# Designing a minibinder for Alr8025

The target is the Alr8025 protein from Nostocales.

Target sequence: MSKNPQGQPNWQPISRLPLIAQMIEQGLSDALTQYQNLQEAQNRPHVLDDYTVGRVIQVFGEEQQFLEIYSEQLTRWKQENLNATQREQIIKLEGLLEQLSTTVASILALTDELKQKTIEKVLDKPDLEIGLDVLLGNLKF

Starting binder sequence: DDRDDRFDRRLESLLARLNELSALAQSAAKDADDGGSADAAAEAISVMLERSMLQRAVFRIFFSDDD

Here is the predicted structure of the unmutated complex.
């Protein structure tokens, strides 16, 4: 498989700055959109199920780890001999990473609230089993 | 060399997939905002989760073993 020793991120050369910048910018745009989607869904009791809430928590919990690695990559690039354009772009990306980190934390906080509401709905659904018994009883002849 | 070529092809494939999902994400979000149904709102969240998972895959190509 990979021949790279494990345990450390594969730090990228400065030539990858444009691609990594694109990923950070898209990540922030997507996180802002998803946060808005979740805010609108919190007042609609049937939009989100337990599976989707759990997936949001998993995905954005992992993204917090990405952001630490992105941040360290930018720090490592700042130690290189960069031209002025590269330095300006890294400063911009540091700001975007701060916004992304805040947005991911907000998504996780909101999703924890939604998870608690979903748990309460499950505990408040004893009637589903009663309804199934009635349905199955009506089908027995 | 050959490893770099495979890296670039995998990255290009994942970025192309992200671009395809961008239009779906925008359409689903717009339908939900325009007073769409609960199904449209759930679809918007689901499509954005798929985008996030693709971004995770791209991240791994850069920073983790790509296998």
């Amino acid at each position: 498989m990979s021949k790279n020793p494990q345990g450390q991120p594969n730090w990228q050369p400065i030539s990858r700055l444009p691609l990594i910048a694109q990923m950070i910018e898209q990540g922030l745009s997507d996180a802002l959109t998803q946060y808005q989607n979740l805010q609108e869904a919190q007042n609609r009791p049937h939009v989100l199920d337990d599976y989707t809430v759990g997936r949001v928590i998993q995905v954005f919990g992992e993204e917090q780890q990405f952001l630490e690695i992105y941040s360290e990559q930018l720090t490592r690039w700042k130690q290189e001999n960069l031209n002025a354009t590269q330095r300006e772009q890294i400063i911009k990306l540091e700001g975007l990473l701060e916004q992304l980190s805040t947005t991911v934390a907000s998504i996780l906080a909101l999703t924890d609230e939604l998870k608690q509401k979903t748990i309460e709905k499950v505990l408040d659904k004893p009637d589903l089993e009663i309804g199934l018994d009635v349905l199955l009883g009506n089908l027995k002849f | 060399d050959d490893r770099d070529d495979r890296f670039d092809r995998r990255l290009e494939s994942l970025l192309a997939r992200l671009n395809e999902l961008s239009a779906l994400a925008q359409s689903a979000a717009k339908d939900a905002d325009d007073g769409g149904s609960a199904d449209a709102a759930a679809e918007a969240i689901s499509v954005m989760l798929e985008r996030s998972m693709l971004q995770r895959a791209v991240f791994r190509i850069f920073f983790s073993d790509d296998d």

All structures and binding effects described here are computed predictions, not measurements.

## Trial 1

Is the binder with R51Q+F62Y likely to gain or lose affinity for the target?

It is likely to lose affinity. On the binder's second helix, R51 forms a salt bridge with target D30, which neutral Q51 reduces to a hydrogen bond. Y62 keeps the phenylalanine's contacts with target Q12 and L19 and reaches N10 and R16, but leaves I20. Either the lost charge pair or the shifted ring could be responsible. The starting design remains the reference, the best so far.

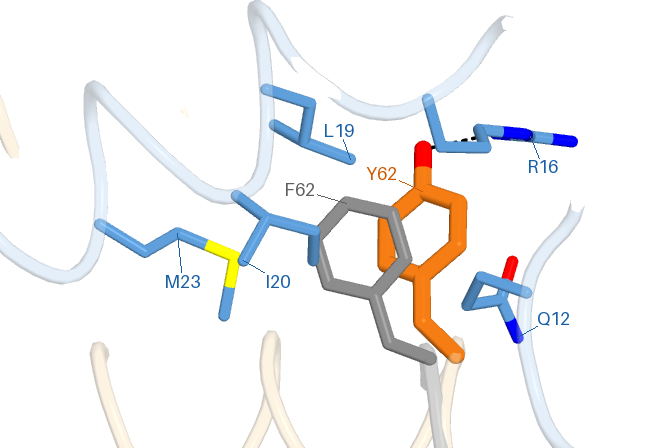
F62Y near target Q12, R16, L19 and I20, with the old side chain gray, the new one orange and target residues blue. Here and below, any dashes link polar atoms that lie close in one sampled model; the text follows the consensus of the predictions, so the two can differ.

## Trial 2

Should I expect L15E+M48Y+F63V to leave binding intact, or change it?

Expect a change for the worse. Binder F63 nestles among target P9, Q12, I20, I69, Y70 and Q73, and its backbone hydrogen-bonds to N10. The much smaller V63 holds none of these contacts. Y48 keeps methionine's partners, target D30, T33 and Q34, while position 15 on the first helix is marginal before and after. The vacated pocket is the likeliest cause, though it is not tested alone. The reference stands.

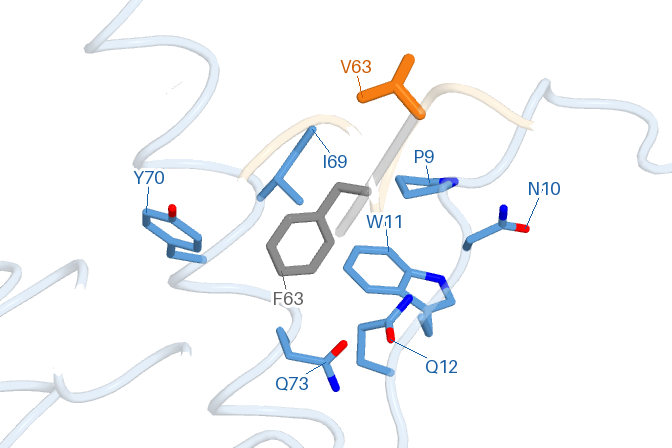
F63V with target P9, N10, Q12, I69, Y70 and Q73.

## Trial 3

Is predicted binding weaker or stronger with R3P+F59Y?

Neither. P3 removes a positive charge that lies close to target K3, but makes no lasting contact itself. Y59 still rests against target F66 and I69, although it loses the phenylalanine's contact with Y70. This hydrophobic patch appears to tolerate the added hydroxyl. Neither swap is kept.

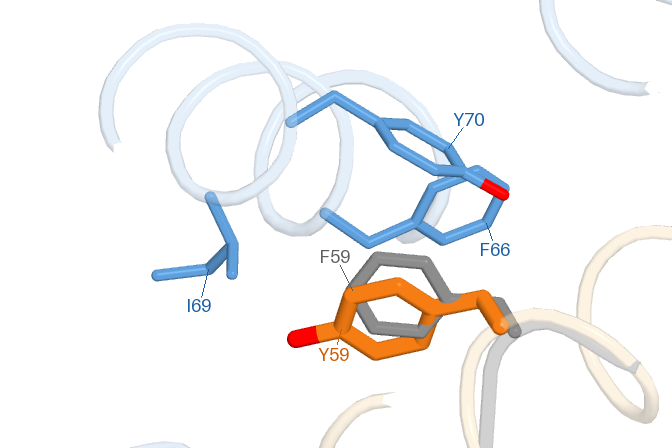
F59Y beside target F66, I69 and Y70.

## Trial 4

Is the A41D+R56E variant likely to gain or lose affinity?

Likely neither; affinity probably holds. Binder D41 retains alanine's contact with target V47 and adds a salt bridge to R44. E56 gives up arginine's bridge to target E62 and puts a negative charge beside E62 and E63, while still touching F66. The gain and loss may cancel, or both may matter little. The reference is unchanged.

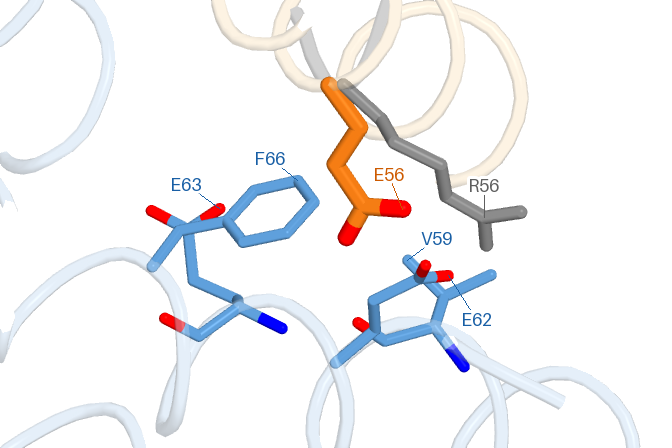
R56E near target V59, E62, E63 and F66.

## Trial 5

Should I expect A38D+R51K to preserve binding, or alter it?

Expect it to improve. Near the start of the binder's second helix, A38 only grazes the target loop holding H46 and V47. D38 settles against both and forms a salt bridge with target R44. K51 preserves arginine's bridge to target D30. The new contacts point to D38 as the probable source of the gain, although the swaps come together. This design becomes the reference.

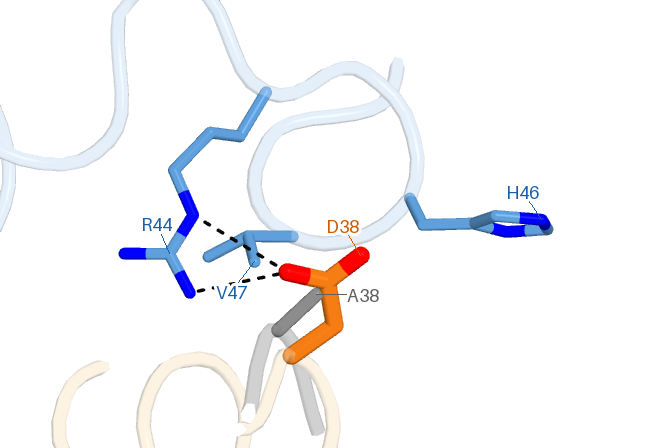
A38D beside target R44, H46 and V47.

## Trial 6

Weaker or stronger in the model: the binder with A44P+Q55L+R56Q?

Weaker. L55 touches target M23 and Q26 but cannot make glutamine's hydrogen bond to D30. Q56 trades the salt bridge to target E62 for hydrogen bonds to E63 and the V59 backbone. P44 has as little contact as the alanine, but proline tends to disturb a helix. That may explain why nearby binder G36 and D38 both release target R44. All three swaps are dropped.

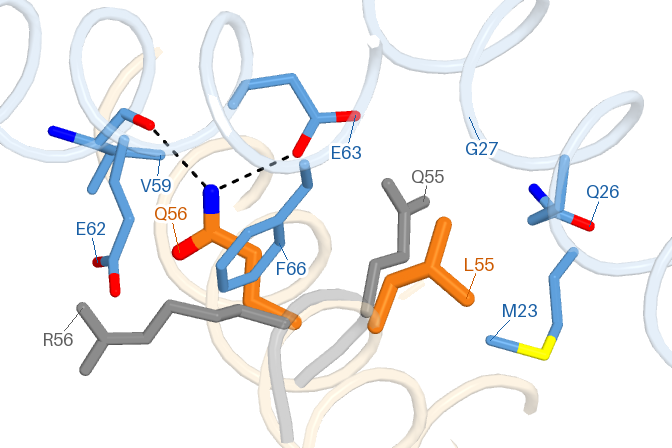
Q55L and R56Q with target M23, Q26, V59, E62, E63 and F66.

## Trial 7

Is the L18E+I45E variant likely to gain or lose affinity?

It is likely to lose a great deal, and the modelled binder adopts a different pose. Binder I45 lies against target N37 and L38, with a hydrogen bond to Q34 involving the backbone. E45 abandons these and pairs with target R55. E18 loses leucine's faint contact with target M23 and Q26. A charge probably cannot occupy the snug site of I45, though E18 may contribute. The reference stays.

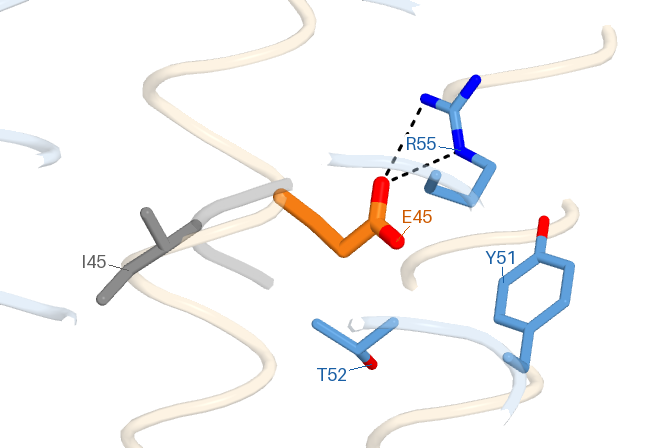
I45E near target Y51, T52 and R55, with the old binder laid onto the new pose.

## Trial 8

Should I expect A41L+F63Y to leave binding intact, or change it?

Expect it to stay intact. Binder L41 extends beyond target V47 to N37, E40, A41 and R44. Y63 fills much the same pocket as phenylalanine, gaining target W11 and a hydrogen bond to Q73 while losing P9 and the backbone pairing with N10. A broader footprint does not guarantee better predicted binding. Neither swap is carried forward.

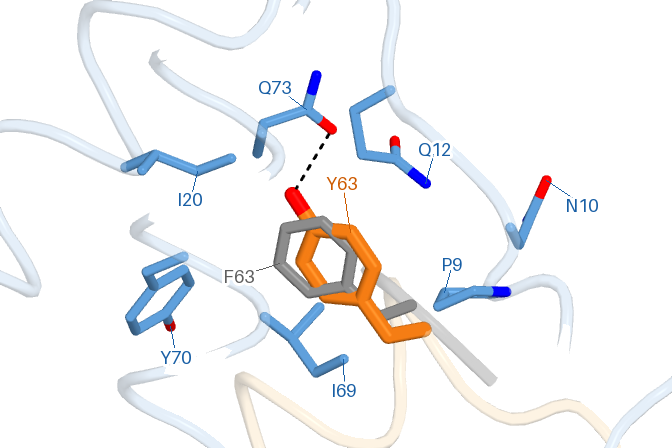
F63Y among target P9, N10, Q12, I20, I69, Y70 and Q73.

## Trial 9

Is predicted binding weaker or stronger with I45V+F59H?

Weaker. V45, one carbon shorter than isoleucine, keeps target Q34 and L38 but no longer reaches N37. H59 stays against target F66 and Y70 but loses I69. Both swaps reduce hydrophobic surface at the interface, and either could account for the decline. The reference holds.

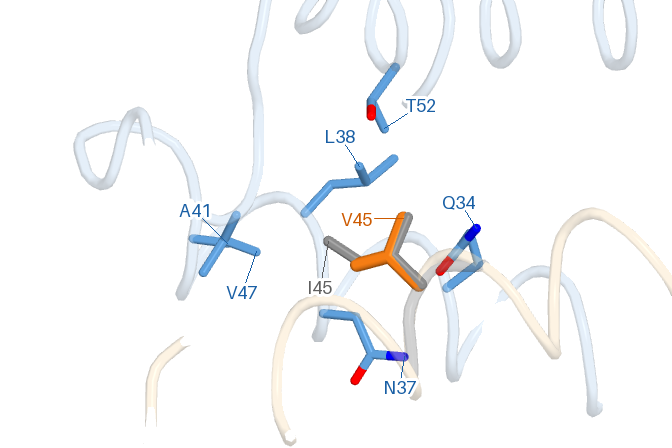
I45V near target Q34, N37 and L38.

## Trial 10

Is the S22N+R56E+F63M variant likely to gain or lose affinity?

Probably neither. Binder position 22 only brushes target Q26 with either residue. E56 again replaces the salt bridge to target E62 with a like charge, suggesting that this bridge is dispensable. M63 loses target P9, I20, I69 and Y70, yet keeps the N10 backbone bond and lies against W11, Q12 and Q73. Unlike valine, it seems long enough to stay engaged. The swaps are set aside.

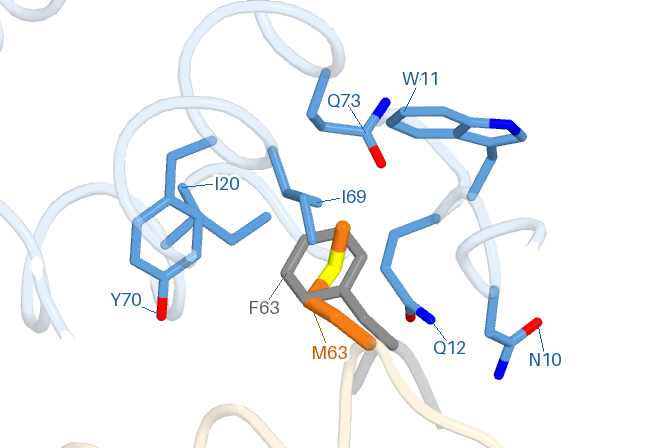
F63M with target N10, W11, Q12, I20, I69, Y70 and Q73.

## Trial 11

Should I expect D38P+M48G to preserve binding, or alter it?

Expect it to weaken. P38 forfeits aspartate's salt bridge to target R44 and most of its contact with the H46 and V47 loop. Binder M48 spans target D30, T33 and Q34, whereas G48 scarcely reaches Q34. Glycine also tends to loosen a helix, so both swaps plausibly contribute. The reference is retained.

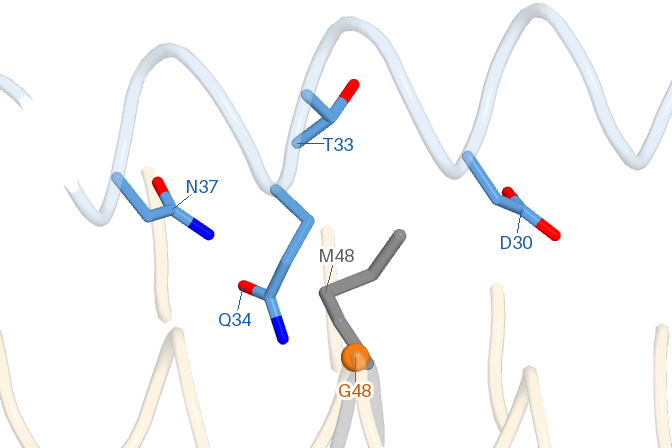
M48G opposite target D30, T33, Q34 and N37.

## Trial 12

Weaker or stronger in the model: the binder with Q55R+R56N+F63Y?

Stronger. Binder R55 stretches along target M23 and G27 and turns glutamine's hydrogen bond with D30 into a salt bridge. N56 replaces arginine's bridge with hydrogen bonds to target E62 and the V59 backbone, and touches E63 and F66. Y63 again hydrogen-bonds to target Q73. Since F63Y brings no predicted gain alongside A41L in trial 8, positions 55 and 56 are the likelier contributors. All three swaps enter the new reference.

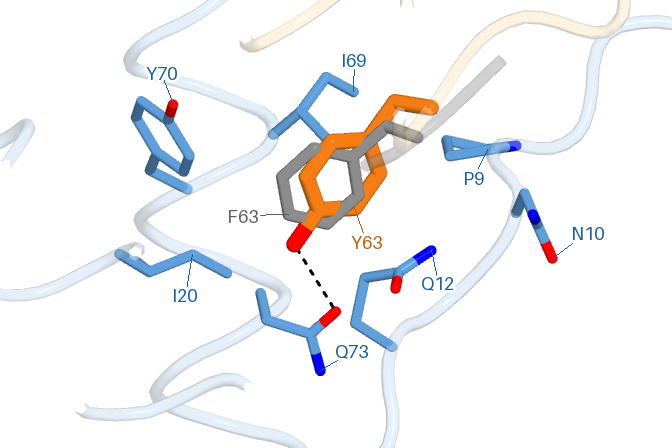
F63Y surrounded by target P9, N10, Q12, I20, I69, Y70 and Q73.

## Trial 13

Is the A32W+A44Y variant likely to gain or lose affinity?

It is likely to gain affinity. Binder A32, on the first helix, makes no stable contact, and A44, on the second, only skims target Q34 and N37. W32 now reaches target N37 and E40, and Y44 lies on T33 and N37. The large rings appear to cover helix surface that the alanines leave open, though their shares cannot be separated. This design becomes the reference.

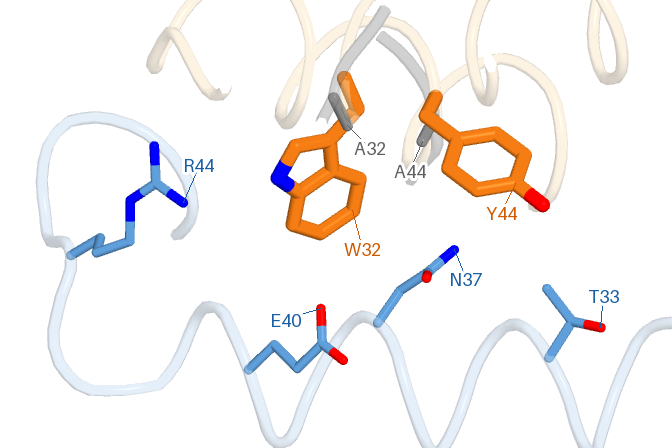
A44Y and A32W beside target T33, N37, E40 and R44.

## Trial 14

Should I expect R60H+D65G to leave binding intact, or change it?

Expect little change. In the reference, binder R60 forms a salt bridge with target E62 and touches F66, while H60 keeps only a hydrogen bond to E62. G65, in the binder's tail, loses a slight contact with target K3. As at position 56, charge pairing with target E62 seems optional. The reference stays.

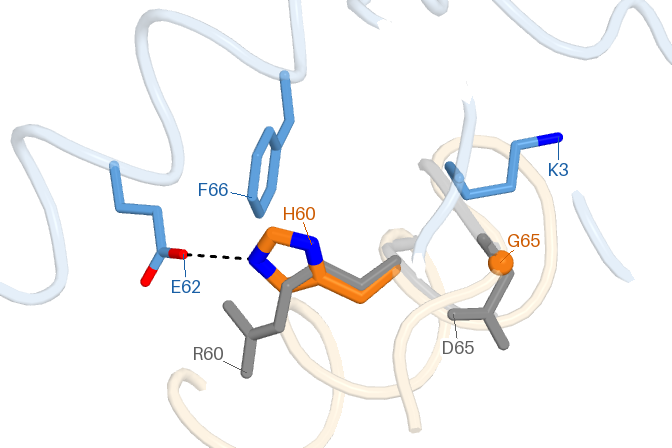
R60H and D65G with target K3, E62 and F66.

## Trial 15

Is predicted binding weaker or stronger with L49I+M53A?

Neither. I49 retains leucine's contacts with target R55, V56 and V59 but loses F60, which binder S52 now touches. A53 still meets target V59 despite being much shorter than methionine. This stretch apparently accepts some variation in hydrophobic shape. Neither swap is adopted.

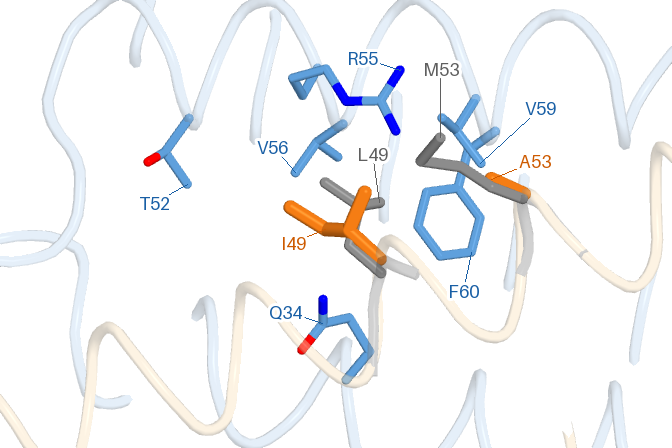
L49I and M53A near target R55, V56, V59 and F60.

## Trial 16

Is the S37W+V58Y+F59W variant likely to gain or lose affinity?

It is likely to lose affinity. Y58 adds target L19 and I20 to valine's contact with M23, and W59 adds I20 to the F66, I69 and Y70 patch. However, binder F62 loses target L19 and its hydrogen bond to Q12, and binder Y63 loses N10. The bulkier rings may crowd these neighbors out of place. W37, in the binder's loop, finds no steady partner where serine grazes target R44. The reference stands.

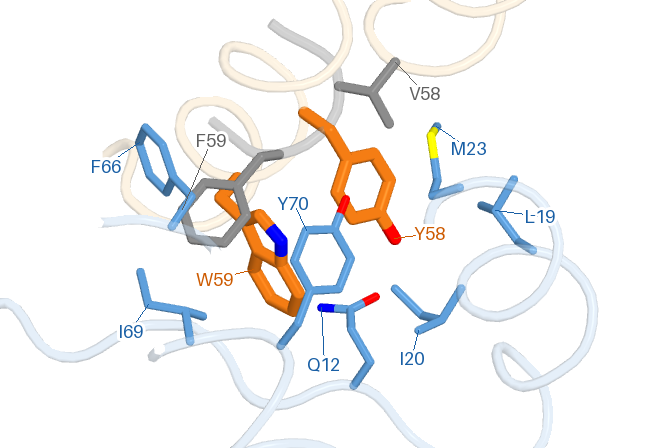
F59W and V58Y with target Q12, L19, I20, M23, F66, I69 and Y70.

## Trial 17

Should I expect L49I+F62L to preserve binding, or alter it?

Expect it to be preserved. L62 reproduces phenylalanine's contacts with target Q12, R16 and L19, including the hydrogen bond to Q12, so an aromatic ring seems unnecessary here. I49 keeps target R55 and V56 but slips away from V59 and F60, without an evident net cost. The reference is unchanged.

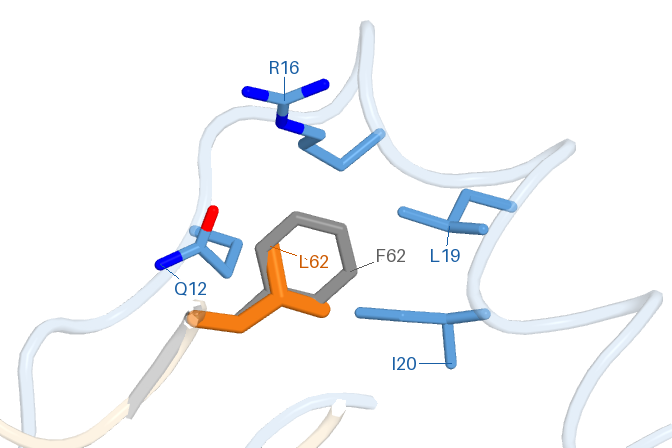
F62L beside target Q12, R16, L19 and I20.

## What this target wants from a binder

The best design comes from trial 13 and carries A32W+A38D+A44Y+R51K+Q55R+R56N+F63Y. It is predicted to bind far better than the start, with a confidently modelled interface.

Final binder sequence: DDRDDRFDRRLESLLARLNELSALAQSAAKDWDDGGSDDAAAEYISVMLEKSMLRNAVFRIFYSDDD

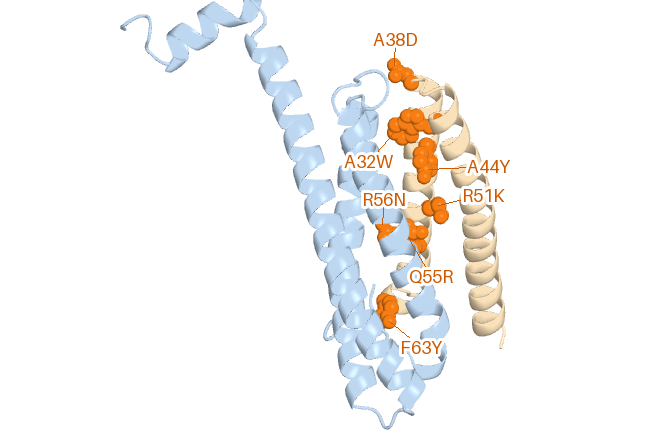
The final complex, with the target pale blue, the binder pale orange and side chains that differ from the start as orange spheres.

The predictions favor an interface carried mainly by the binder's second helix, with a hydrophobic core of I45 against target N37 and L38, M48 across D30 and T33, and F59 on F66, I69 and Y70. Position 63 appears to need a side chain long enough to reach target Q12 and Q73, such as phenylalanine, tyrosine or methionine. Leucine or isoleucine serves at binder position 49, and phenylalanine or leucine at 62.

Around that core, the predictions favor aspartate at binder position 38 facing target R44, positive side chains at 51 and 55 facing D30, and large aromatics at 32 and 44 flanking N37. Binder positions 56 and 60 seem not to need a positive charge.

They argue against charging or shortening binder position 45, glycine at 48, valine at 63, histidine at 59, proline at 38 or 44, losing the polar links to target D30, and enlarging 58 and 59 together. Because every trial combines swaps, these preferences for individual positions remain inferences.